# Redesigning a nanobody against a ketosteroid isomerase-like protein

Target, a ketosteroid isomerase-like protein from Alphaproteobacteria: MTGKELAEAVFGRVDAMKPEAFAELLTEDGSFTFGNFPAAVGREAAAQAVSDFFAGIDGISHDIQDVWESGDTVIVKLGVTYDRKDGQSITLPCANIWTCRDGKIADYRIYMDVNPVFA

Starting nanobody, numbered sequentially along its chain: QVQLVESGGGSVQAGGSLRLSCAASGQTFIIYAMGWFRQAPGKEREGVAALPQMFRYAYYADSVKGRFTVSLDNAKNTVYLQMNSLKPEDTALYYCAAGTYASSSKLEPEGYDYWGQGTQVTVSA

Backbone model:
């Protein structure tokens, strides 16, 4: 599975707002880290962290702009559209950096300024 | 190591309002979520409100929904509980709690690792 195919699988599941289905793409011990927040370690914790995020929005859509691969590392440049609880939508730049193991993501990191989603 | 200090408790007549504060100190960067709990005499401790820090969507017990609001001041590491339209059944010792991981049990004590000493709220008829 290429990094692009993996990114399509990841964001297909996230855009469908399916936290457990997203977490199946992580290794059993995989970590999910959003910016400076504490890492969620393991599939169950990662699914719960994603579920907490979904509770704060009404919808999400990822536009995959570029994907780079180097060894086990995948880097994804994104535009992400959020449907806010106040009825407005906003599109923000985002990057993901993943370290992969055995076709799964062992370390999932998100880099963005998410504050405008909740302003 | 996180320390939590509650304040703002007191006595009020039914229909009144109070605002509780919980100041967090120490290793506050490990906090995933802040919660408010309460315990009335002869009852088990119950969750009132919870606020995961990541995206700041608040969870509430059904009994307080619409009357209580939890909020956060990140600059002061302080979480607040605004309690409006208070009823005698809201009388309890109110505890602030901090959890260090994402938990499916937002309003259950088992999801929280650090606890304050509590602040008393008394609502008279």
């Amino acid at each position: 599975m290429t990094g692009k195919e993996l990114a399509e699988a990841v964001f297909g599941r996230v855009d469908a707002m399916k936290p457990e289905a997203f977490a199946e793409l992580l290794t059993e011990d995989g970590s999910f880290t959003f910016g400076n927040f504490p890492a969620a370690v393991g599939r169950e914790a990662a699914a719960q962290a994603v579920s907490d995020f979904f509770a704060g929005i009404d919808g999400i859509s990822h536009d995959i702009q570029d994907v780079w691969e180097s060894g086990d590392t995948v880097i994804v440049k994104l535009g992400v559209t959020y449907d806010r609880k106040d009825g407005q939508s906003i599109t923000l730049p985002c990057a993901n950096i993943w370290t992969c193991r055995d076709g799964k993501i062992a370390d999932y990191r998100i880099y963005m300024d998410v504050n405008p989603v909740f302003a | 190591q996180v320390q939590l200090v509650e304040s703002g408790g007191g006595s009020v007549q039914a229909g009144g309002s109070l605002r509780l504060s919980c100041a967090a100190s120490g290793q506050t960067f490990i906090i995933y979520a802040m919660g408010w709990f309460r315990q009335a005499p002869g009852k088990e401790r119950e969750g009132v409100a919870a606020l995961p820090q990541m995206f700041r969507y608040a969870y509430y017990a059904d009994s307080v929904k619409g009357r209580f609001t939890v909020s956060l001041d990140n600059a002061k590491n302080t979480v607040y509980l605004q309690m409006n339209s208070l009823k005698p059944e809201d009388t309890a010792l109110y505890y602030c709690a901090a959890g260090t991981y994402a938990s499916s049990s937002k309003l259950e004590p088992e999801g929280y690792d650090y606890w304050g000493q509590g602040t008393q709220v008394t609502v008279s008829a």

Every structure and every effect on binding described here is computed, not measured.

## Round 1: I30S, A102V and S104K

In the nanobody, I30 of CDR1 grazes target P38. In CDR3, A102 rests against target Q48 and A49, and S104 brushes Q48. What follows from I30S, A102V and S104K together?

Result: The variant is predicted to bind more tightly and becomes the baseline. V102 adds target A40 to its contacts and K104 lies along Q48, while S30 still grazes P38. Fuller coverage of this alanine-rich surface probably outweighs losses elsewhere: nanobody F55 leaves target F118, and nanobody Y59 loses its hydrogen bond to target D52.

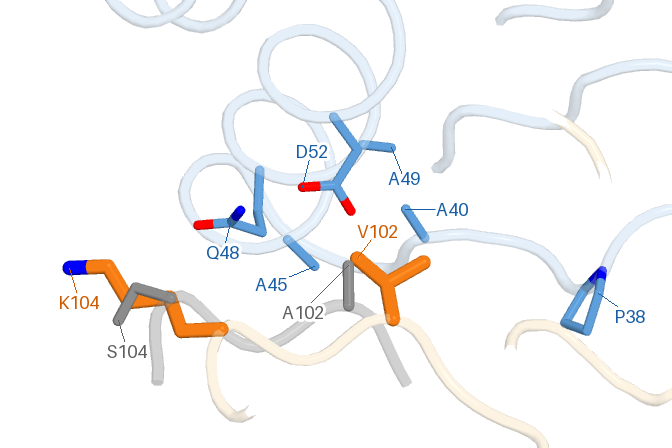
A102V and S104K near target A40, A45, Q48 and A49, with old side chains gray, new ones orange and target residues blue. These views use one predicted model apiece and draw its polar contacts as dashes; the text follows the consensus of the predictions, so the two can differ.

## Round 2: P52V and M54G

In CDR2, P52 has no lasting target contact, while M54 leans on target F34 and F37. How does the nanobody fare with P52V and M54G?

Result: Predicted binding tightens, and both changes join the baseline. Nanobody V52 meets target D52, and G54 only skims target F37 and F118. Nanobody F55 gains contact with F34 and F37, and nanobody Y32 with target P38. Removing methionine may let the F55 ring settle among the target's phenylalanines.

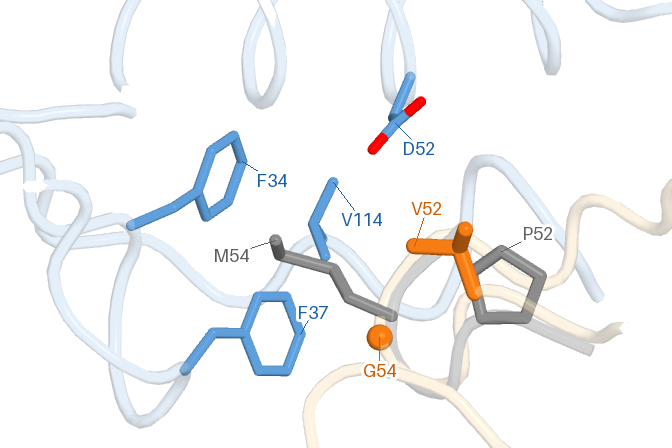
M54G and P52V beside target F34, F37, D52 and V114.

## Round 3: Y32I and Y57S

Nanobody Y32 touches target P38 and hydrogen-bonds to target D52, while nanobody Y57 covers target A55 and G56. What do Y32I and Y57S do?

Result: The variant is predicted to bind far more weakly, so the baseline stays. No reliable binding arrangement emerges. Isoleucine cannot supply tyrosine's hydrogen bond, and serine offers little cover for a flat stretch of helix; either loss could matter.

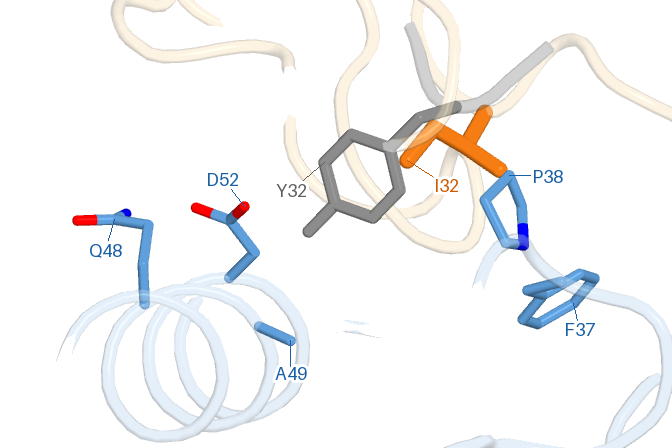
Y32I overlaid on the earlier design's pose, near target P38 and D52.

## Round 4: Y32V and V52N

The nanobody's Y32 and V52 both meet target D52, the first by a hydrogen bond and the second by packing. What happens with Y32V and V52N?

Result: Much weaker binding is predicted, with no dependable placement, and neither change is kept. Valine lacks the hydroxyl that serves D52, and the polar asparagine evidently does not compensate.

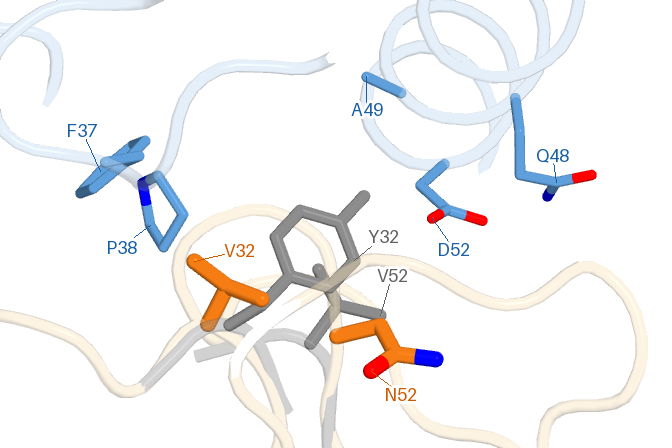
Y32V and V52N superposed on the earlier design's pose, near target P38, A49 and D52.

## Round 5: S30G and V102T

Nanobody S30 grazes target P38, and in the baseline V102 nestles among target A40, A45, Q48 and A49. Where do S30G and V102T lead?

Result: The pair is predicted to bind far more weakly and is dropped. Its position on the target is uncertain. Threonine resembles valine in shape but would bring a hydroxyl to a largely nonpolar patch. Glycine may also loosen CDR1.

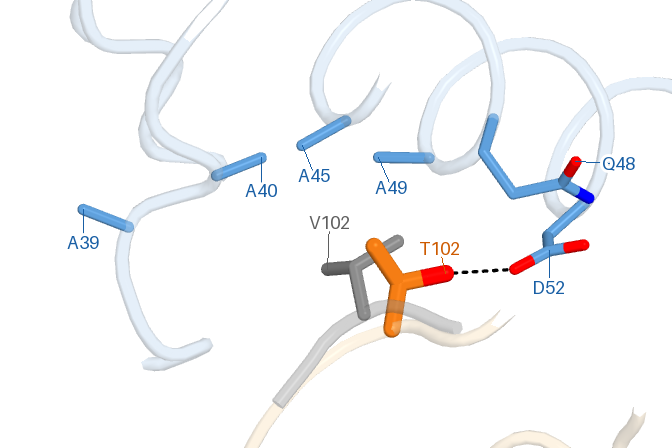
V102T among target A40, A45, Q48 and A49.

## Round 6: F55L and K106R

Nanobody F55 contacts target F34, F37, D52, F53 and F118, while K106 in CDR3 forms a salt bridge with D52. What is the effect of F55L and K106R?

Result: Predicted binding is much weaker, and the baseline stands. R106 keeps the salt bridge, but L55 retains only D52, F53 and F118. Losing F34 and F37 suggests that leucine cannot span this aromatic cluster, although arginine may carry its own cost.

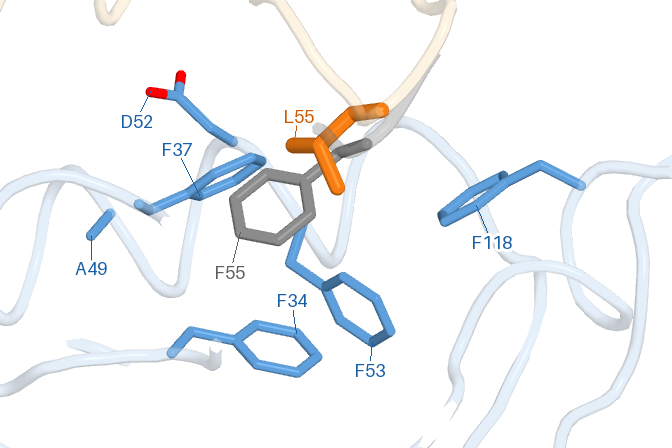
F55L facing target F34, F37, F53 and F118.

## Round 7: G54D, F55W and V102G

Nanobody G54 skims target F37 and F118, F55 sits in the phenylalanine cluster, and V102 covers the alanine patch. How do G54D, F55W and V102G fare?

Result: This variant is predicted to bind far more weakly, has no trustworthy pose and is set aside. Aspartate puts charge beside nonpolar rings, tryptophan may be too bulky, and glycine removes valine's packing surface. Any of these could contribute.

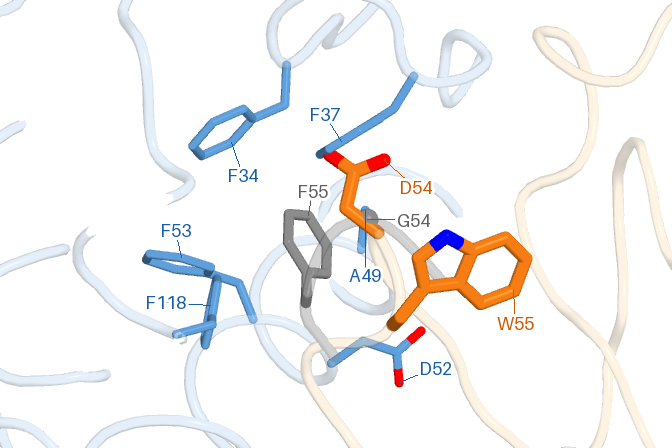
F55W and G54D laid onto the earlier design's pose, near target F34, F37, F53 and F118.

## Round 8: S30R and V52I

Nanobody S30 lightly touches target P38, and nanobody V52 rests against target D52. What comes of S30R and V52I?

Result: Binding is predicted to weaken sharply, so both are discarded. The nanobody shifts: R30 still grazes P38, but neither I52 nor nanobody F55 keeps steady contact with target D52. Isoleucine's extra carbon may crowd a tight spot, though arginine could also drive the movement.

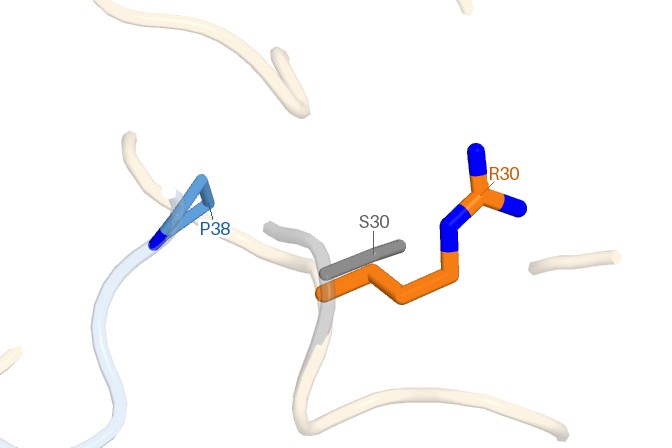
S30R beside target P38.

## Round 9: I31L and S103P

Nanobody I31 brushes target P38, and nanobody S103 brushes target Q48. What do I31L and S103P bring?

Result: The variant is predicted to bind much more weakly, with no clear placement, and the baseline holds. Such light contacts do not explain this. Proline might distort the CDR3 backbone next to V102.

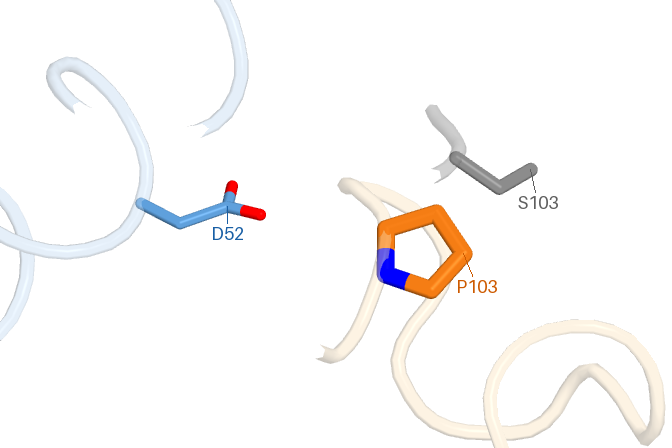
S103P with target D52.

## Round 10: Q53I and S103V

In CDR2, Q53 makes no steady target contact, while S103 in CDR3 just reaches target Q48. How does binding respond to Q53I and S103V?

Result: The pair is predicted to bind more tightly and enters the baseline. I53 still has no steady contact, and V103 only brushes Q48, so contacts do not account for the gain. These branched side chains might steady their loops.

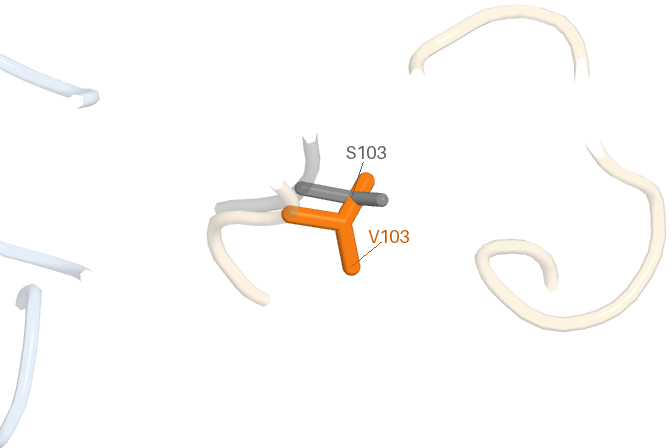
S103V, with no target residue close enough to draw.

## Round 11: F55D, Y57V and K104T

Nanobody F55 occupies the phenylalanine cluster, Y57 covers target A55 and G56, and K104 lies along target Q48. What follows from F55D, Y57V and K104T?

Result: Far weaker binding is predicted, no pose is convincing, and nothing carries forward. Aspartate would bring negative charge among nonpolar rings and close to target D52. Valine and threonine also offer less reach than the residues they replace.

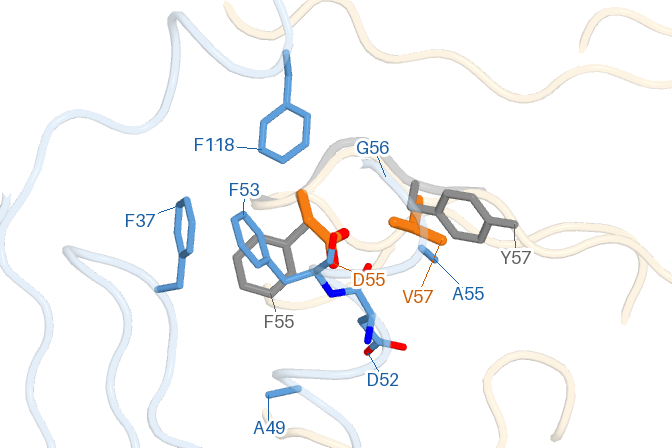
F55D and Y57V overlaid on the earlier design's pose, near target F37, D52, F53, A55 and G56.

## Round 12: S30V and V52R

Nanobody S30 grazes target P38, while nanobody V52 sits against target D52. What happens with S30V and V52R?

Result: The variant is predicted to bind far more weakly, lacks a reliable pose and is dropped. Arginine could in principle pair with aspartate, but there may be too little room, as round 8 also suggests. The role of S30V is unresolved.

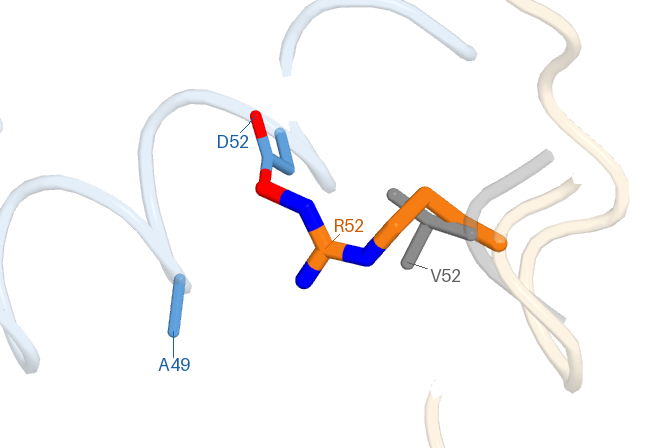
V52R near target A49 and D52.

## Round 13: Y32I, T100F and K106H

Nanobody Y32 and K106 both make polar bonds to target D52, and T100 in CDR3 skims target P38. Where do Y32I, T100F and K106H lead?

Result: Predicted binding falls steeply and the placement is uncertain, leaving the baseline unchanged. Isoleucine cannot make the hydrogen bond, and histidine, shorter and usually neutral, is unlikely to keep the salt bridge. Phenylalanine may add crowding.

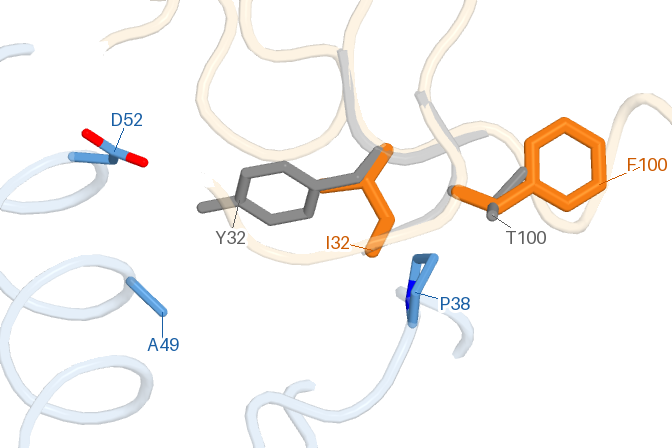
Y32I and T100F superposed on the earlier design's pose, near target P38, A49 and D52.

## Round 14: T100K and K104P

Nanobody T100 lightly meets target P38, and nanobody K104 runs along target Q48. What is the effect of T100K and K104P?

Result: The pair is predicted to bind much more weakly, without a dependable pose, and is not kept. Proline removes the long side chain beside Q48 and may bend CDR3, while lysine may fit poorly at position 100.

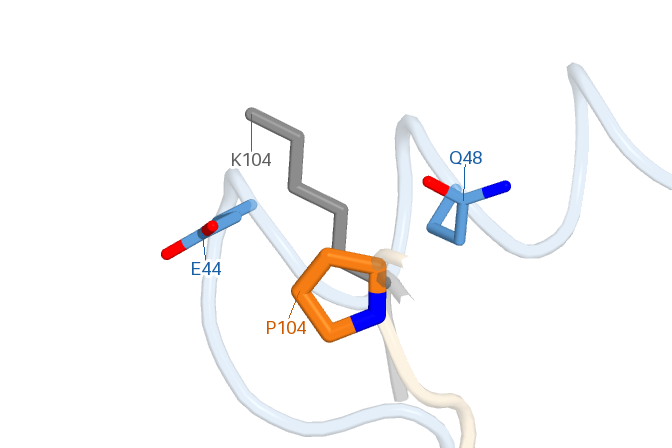
K104P near target E44 and Q48.

## Round 15: Y101E and G111N

Neither Y101 nor G111 in CDR3 has a lasting target contact. How does the nanobody fare with Y101E and G111N?

Result: It is predicted to bind more tightly, and both changes are kept. Neither new residue steadily touches the target, so the contacts leave the gain unexplained.

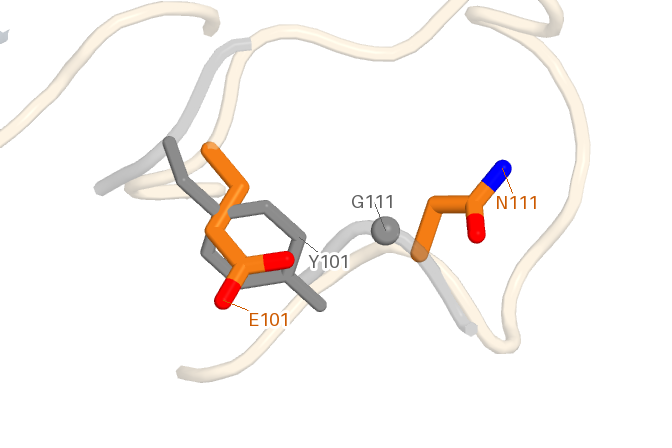
Y101E and G111N, with no target residue near enough to draw.

## What this target wants

The round 15 design is the best overall, with a confidently modelled interface, and is predicted to bind far more tightly than the start. It carries I30S, P52V, Q53I, M54G, Y101E, A102V, S103V, S104K and G111N.

Final nanobody: QVQLVESGGGSVQAGGSLRLSCAASGQTFSIYAMGWFRQAPGKEREGVAALVIGFRYAYYADSVKGRFTVSLDNAKNTVYLQMNSLKPEDTALYYCAAGTEVVKSKLEPENYDYWGQGTQVTVSA

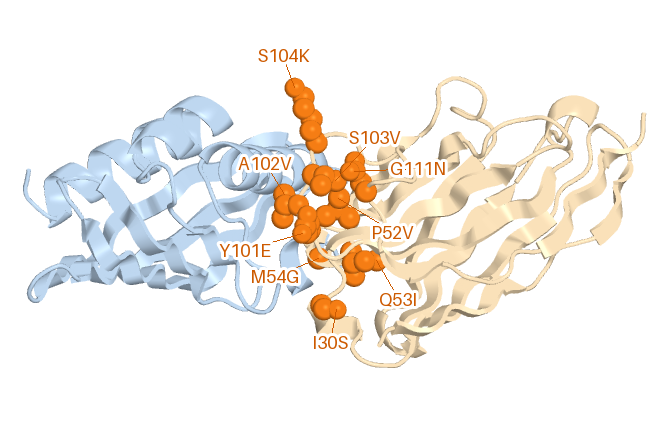
The whole final complex, with the target pale blue, the nanobody pale orange and side chains that differ from the start as orange spheres.

Because every round combines changes, preferences at single positions are inferences. The predictions favor surrounding target D52 with hydrogen bonds from nanobody Y32 and Y59, a salt bridge from K106, and a compact valine at nanobody position 52.

On the nonpolar surfaces, they favor nanobody F55 against target F34, F37 and F53, with glycine beside it at 54, and nanobody V102 against target A40, A45, Q48 and A49. Nanobody Y57 lays its ring over target A55 and G56, and K104 extends along Q48. In the final model, nanobody R56 also hydrogen-bonds to target N115 and contacts F118.

The predictions disfavor variants that replace the nanobody's Y32, F55 or Y57, enlarge V52 or make it polar, strip nonpolar surface from V102, or put proline at 103 or 104.